Substitutions in a minibinder against a bacterial pyrophosphokinase

The target is bacterial 2-amino-4-hydroxy-6-hydroxymethyldihydropteridine pyrophosphokinase.

Target sequence: MNAPARAWVALGANLGDARRALVDALSALAALPGTRVVAVSSLYRSAPVDTAGPDFLNAVAALDTGLAPADLLAAMHAIEHAAGRERPYRNAPRLLDLDLLLHGDTLSDAPALVLPHPRMHLRAFVMAPLAELAPTLSVPGRGRVDMLLERITGQPIERLHPAPDGPDRPGWPGPLYPPTSAPSRDNRDNP

Starting binder sequence: EYTLEDILKDEEFKKIFLKRLKVFVEVFGRIFKANGAPQEQFIAALNLFISIQPRLFEKYKEEKQ

Structure prediction before any mutation:
């Protein structure tokens, strides 16, 4: 297994029980080999632009992972598939989107694995939750997350929950399984 | 609340479930093997996959009815 790298994943859901879908996705990511969910942003809400459909719920997670970028992405696609991303029957809900934003300092222009994510810097529903967790993070070739977020206009977004460290964040994860090396305080409802 | 037994009795959703299971086992199995991960960790991931299917079946039944 490779030495751990910091990966950043965007999560989105807009149908069914979207909060539950995001929690299930985080649990599945944490179940991957050599992978730990280190932090999760608040939930954010955005309205669909062209439809009267349900609002999108969005979050960003930080992972420490020993998985290579291609393996992590393949696992993310399997998680989406398991959550019913494809429509196997008429009117099936499409519940979950996962995007790999960054994997350490990896640069890739491979068609199936573009890193950094080619559109992350254009999306308030990605950049706002990412800025909550890591405002001074530099996206390779693009600059700091806080500066990139400031450039986005015309994309209303609402933070739904207090800071991730608050006890009023029900159902949002602390550690999804115990860390193998260093304990950290989970302040999402458990000391 | 639905169970896995309920899912296996519905022939249409059973096909959907089995397709999802096949993809999950193929992808996660390869990743776990390639990274030398313990069998217990793979079984935990598989149990998590199975645990979300009743909720998806509930939505399927609502849409069909």

All structures and changes in binding described here are computed, and none has been confirmed by measurement.

What does A34K, in the binder's second helix, do to the starting design? It is predicted to improve binding. The alanine has no lasting contact with the target, while lysine lies against target D71 and forms a salt bridge, which probably explains the gain. Binder Q41 also picks up a hydrogen bond to the backbone of target A31. This variant becomes the current lead.

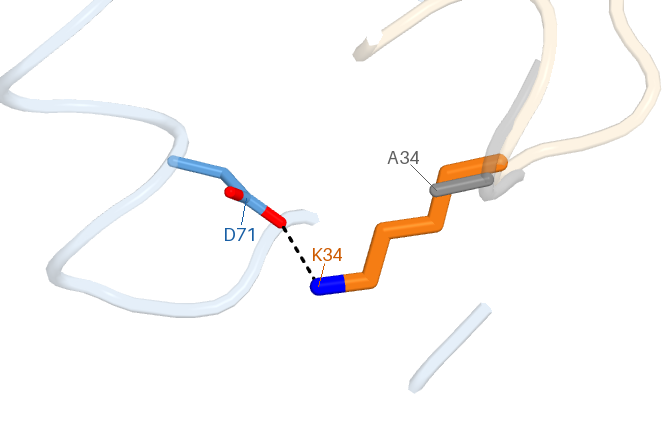
A34K beside target D71, with the old side chain in gray, the new one in orange and the target in blue. In every panel, a dashed line is a polar contact in that particular model; a bond that most other predictions lack is treated as absent in the text.

How does N35Y, at the next position, compare? It brings a large predicted gain and is carried forward. Asparagine touches target M1 and P33. Tyrosine keeps those contacts, extends to L67 and D71, and hydrogen-bonds to D71 and the backbone of A68. The site appears to suit a ring that covers nonpolar surface while presenting a polar tip.

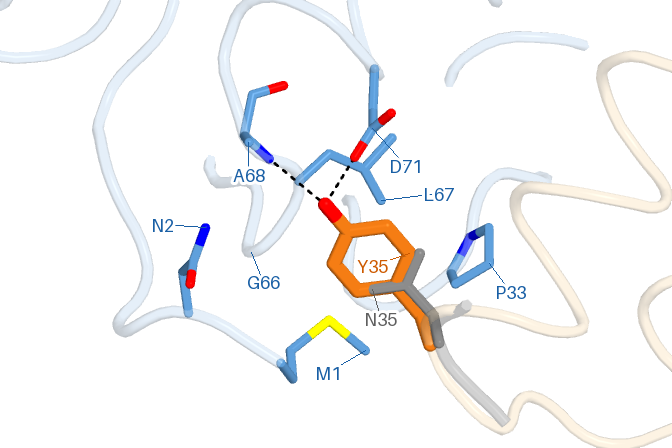
N35Y with target M1, P33, L67, A68 and D71.

What follows from A44L in the third helix? Predicted binding hardly changes, so the current lead stays. Alanine only grazes target P178, whereas the leucine rests against Y177 and T180 and makes a backbone hydrogen bond to Y177. Meanwhile, binder I16 and Y60 lose touch with target P88 and Y89, respectively, which may offset the new contacts.

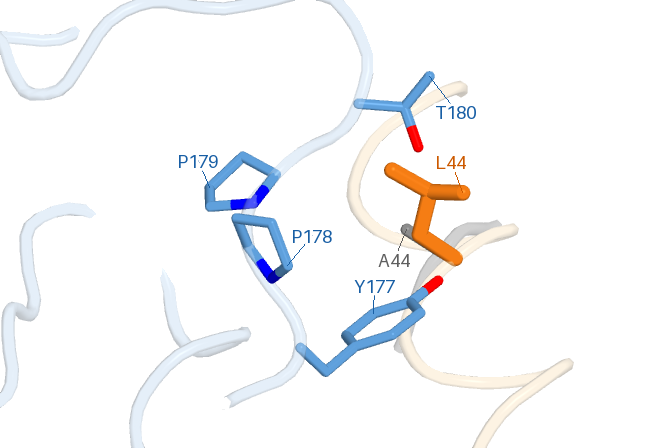
A44L near target Y177, P178 and T180.

Back in the second helix, what is the effect of F32I? It is computed to be unfavorable and is dropped. Both side chains contact target P33, though binder I52 loses its contact with target A82. The contacts alone do not settle the cause, but a flat aromatic ring may fit against proline better than a branched side chain does.

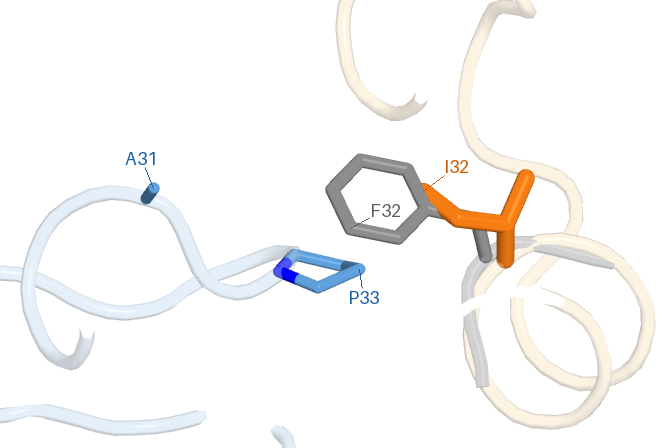
F32I beside target A31 and P33.

Where does Y35L rank? Far below the current lead, so tyrosine stays. Leucine still meets target P33 and L67, but gives up M1, D71 and the hydrogen bonds to D71 and A68. As with N35Y, tyrosine's reach and hydroxyl both seem valuable, although these steps cannot separate their contributions.

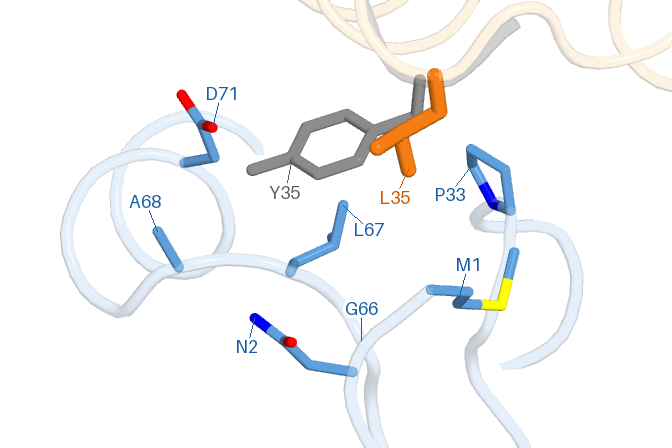
Y35L with target M1, P33, L67, A68 and D71.

How does Q53E fare in the third helix? It ranks about level and is not kept. Glutamine hydrogen-bonds to the backbone of target A82, but glutamate, which lacks the amide donor, only brushes that residue. Binder I52 also loses A82. Neither contact seems essential.

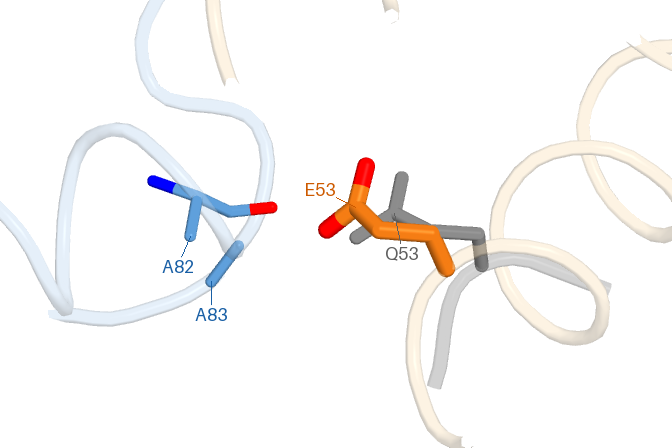
Q53E next to target A82 and A83.

What about E63D, near the binder's C-terminus? The prediction is essentially unchanged, as is the current lead. Glutamate lies against target Y89, while the shorter aspartate just skims Y89, N91 and P93, and binder K59 gains a contact with P93. This edge of the interface seems tolerant of small rearrangements.

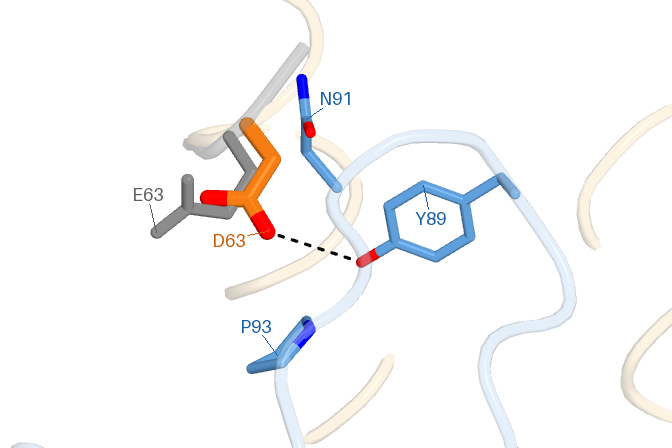
E63D near target Y89, N91 and P93.

What happens with L48F, also in the third helix? The variant is predicted to bind more weakly and is set aside. Leucine sits against target S27 and A28, whereas phenylalanine contacts D24 and A28. Binder R20 and Q53 both lose their contacts with target A82, suggesting that the bulkier ring shifts how the binder sits.

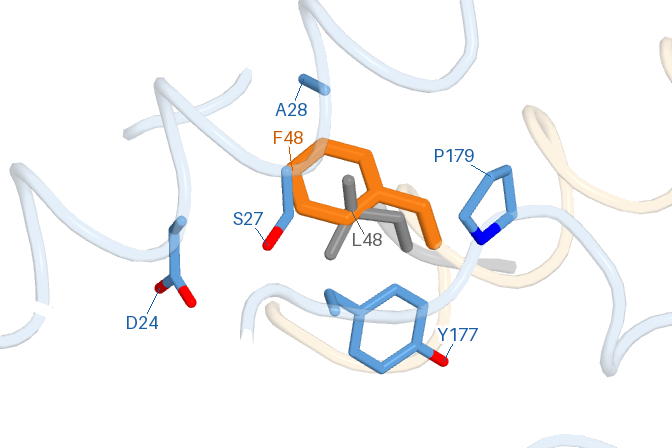
L48F with target D24, S27 and A28.

What does the charge reversal R55E do? It is computed to be roughly neutral and is not adopted. Arginine forms a salt bridge with target D24 but lies against the similarly charged target R20. Glutamate bridges to that R20 instead, yet comes close to the acidic target D17. Each charge thus meets both attraction and repulsion, which may explain the tie. Binder Y60 also shifts from target Y89 to P88.

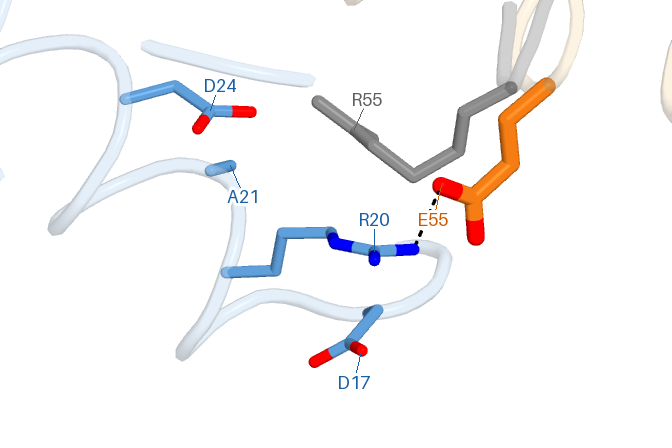
R55E among target D17, R20 and D24.

How does I31R, in the second helix, turn out? It is a large predicted loss and is discarded. Isoleucine nestles among target P33, L67, D71 and A75. With arginine, the complex cannot be modelled reliably, so its contacts are unknown. A long, charged side chain probably fits poorly in this mostly nonpolar spot, even with D71 nearby.

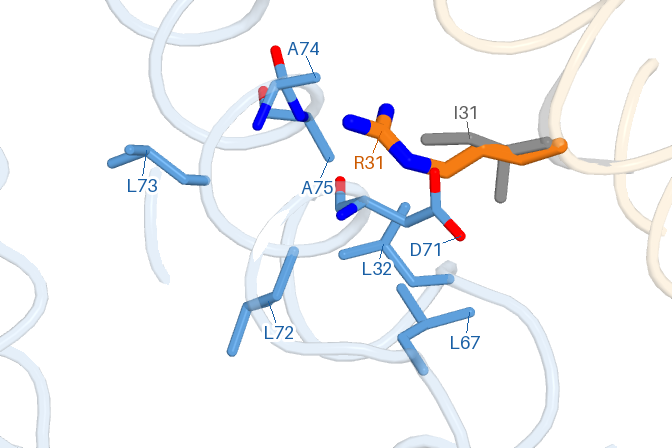
I31R laid onto the earlier design's pose, with target L32, L67, D71 and A75.

What comes of P54L in the third helix? The variant is predicted to bind better and becomes the current lead. Neither residue makes a steady contact with the target, and binder I52 loses its contact with target A82, so the interface does not explain the gain. Proline lacks the backbone NH that a helix uses for hydrogen bonding, and replacing it may steady the binder's fold.

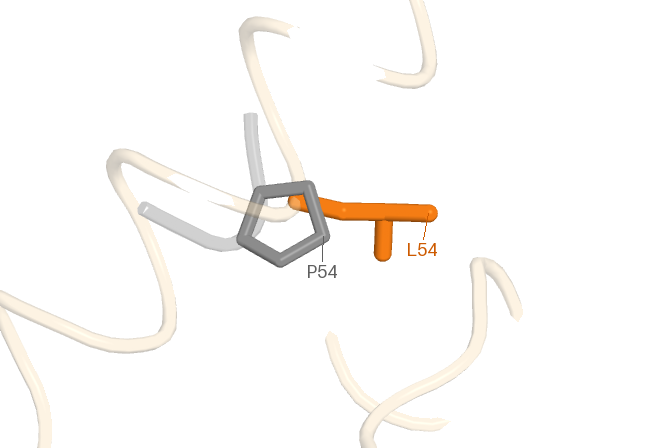
P54L, with no target residue close enough to be drawn.

And I31M? It ranks about the same as the current lead, which stands. Methionine keeps isoleucine's contacts with target P33 and D71 but not those with L67 and A75. Binder F28 also loses target A75, and binder K34 no longer lies against D71. Set beside I31R, this suggests that staying nonpolar matters more here than exact shape.

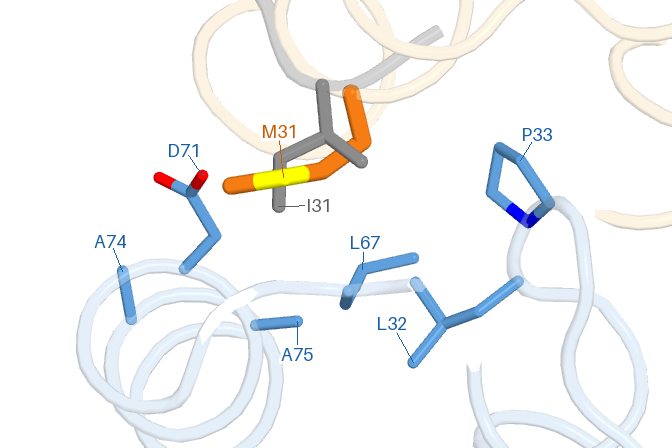
I31M with target P33, L67, D71 and A75.

What does F28Y do one turn earlier in that helix? It yields no clear predicted change, and phenylalanine is retained. Phenylalanine contacts target L32, A75, A78 and I79. Tyrosine loses A78 but hydrogen-bonds to the backbone of target A28, while binder A44 gains a backbone hydrogen bond to target Y177. The hydroxyl's new bond may only repay the cost of taking it out of water.

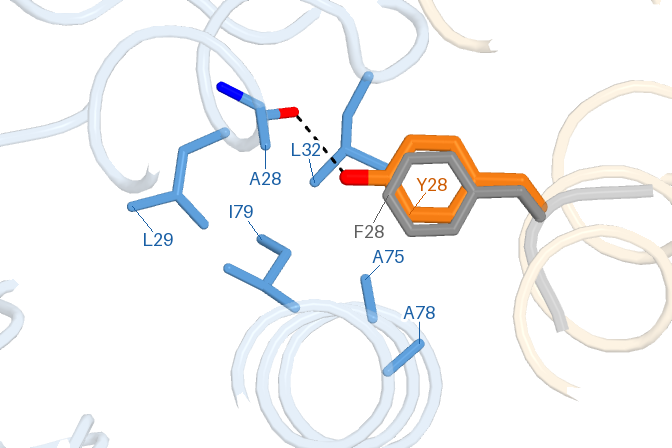
F28Y among target A28, L32, A75, A78 and I79.

How does Y60W, late in the third helix, affect the ranking? Hardly at all, and it is not carried forward. In the current lead the tyrosine has no persistent target contact, and tryptophan makes none either, so the larger ring apparently finds nothing to hold.

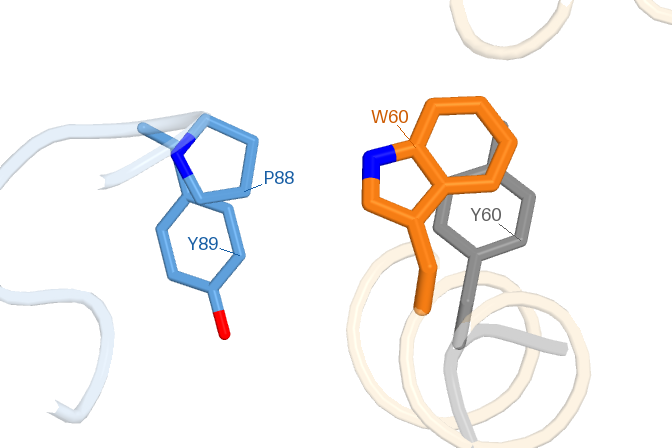
Y60W near target P88 and Y89.

What is the result of L48I? Binding is predicted to be about equal, so leucine stays. Isoleucine meets the same target residues, S27 and A28, although binder K34 stops resting against target D71. Together with L48F, this points to a site that suits a medium-sized aliphatic side chain better than a ring.

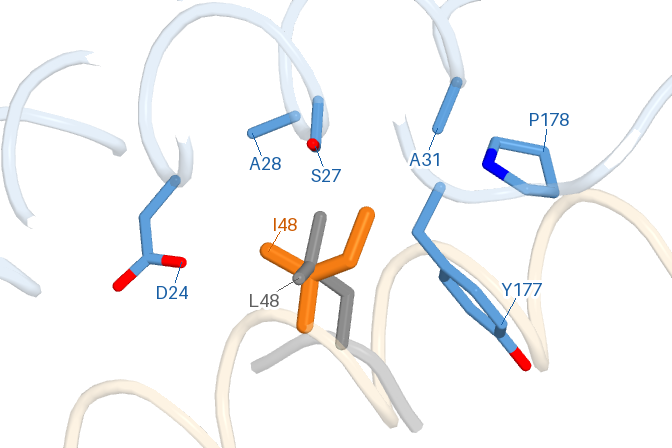
L48I with target D24, S27 and A28.

How does I31V compare? It is computed to make little difference and is not kept. The smaller valine holds on to target P33 and L67 while giving up isoleucine's contacts with D71 and A75. P33 is the partner shared by isoleucine, methionine and valine, so nonpolar contact there may be what counts.

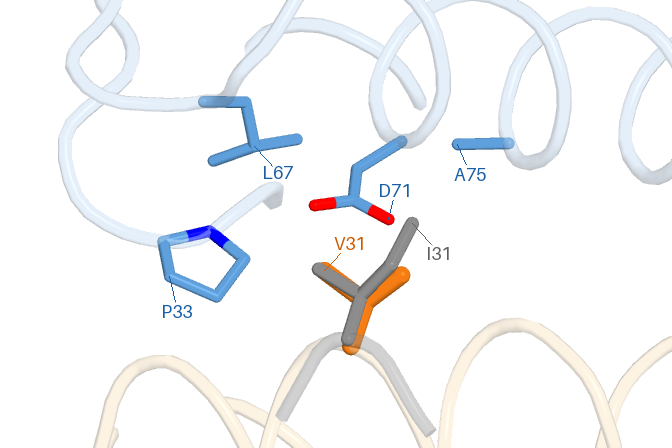
I31V with target P33, L67, D71 and A75.

What does F13N change in the second helix? Very little in predicted binding, and the current lead remains. Neither the aromatic ring nor the small polar amide engages the target consistently, which fits a position outside the interface.

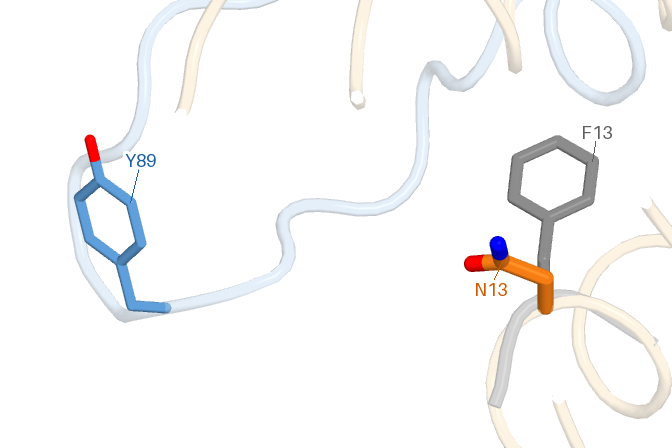
F13N with target Y89.

The best design overall is A34K+N35Y+P54L. It ranks far higher than the starting binder, and its interface is modelled with confidence.

Final binder sequence: EYTLEDILKDEEFKKIFLKRLKVFVEVFGRIFKKYGAPQEQFIAALNLFISIQLRLFEKYKEEKQ

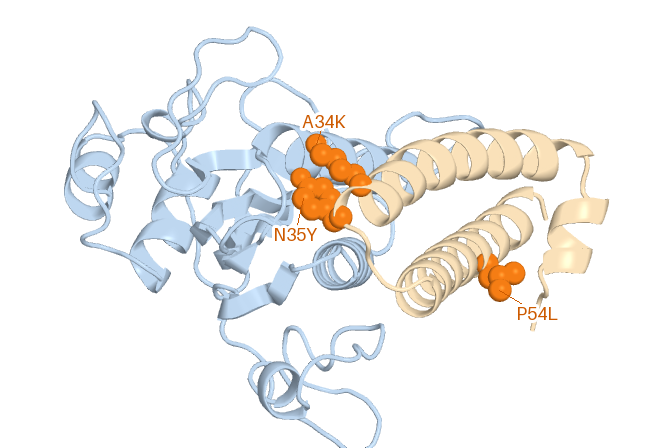
The final complex, with the target in pale blue, the binder in pale orange and the side chains that differ from the start as orange spheres.

The predictions favor a binder whose second helix covers the target's nonpolar surface around L32, P33, L67 and A75 while offering polar partners to D71. At binder position 35 they favor tyrosine, which both packs and hydrogen-bonds, and at 34 a lysine, which joins binder R30 in pairing with target D71. Position 31 suits a nonpolar side chain, whether isoleucine, methionine or valine. Position 32 favors phenylalanine against target P33, and 28 accepts phenylalanine or tyrosine.

In the third helix, the predictions favor leucine or isoleucine at 48, against target S27 and A28, and leucine over proline at 54, away from the target. The substitutions tried at 13, 44, 53, 55, 60 and 63 matter little. The choices computed to be most unfavorable are arginine at 31 and leucine in place of tyrosine at 35, followed by isoleucine at 32 and phenylalanine at 48.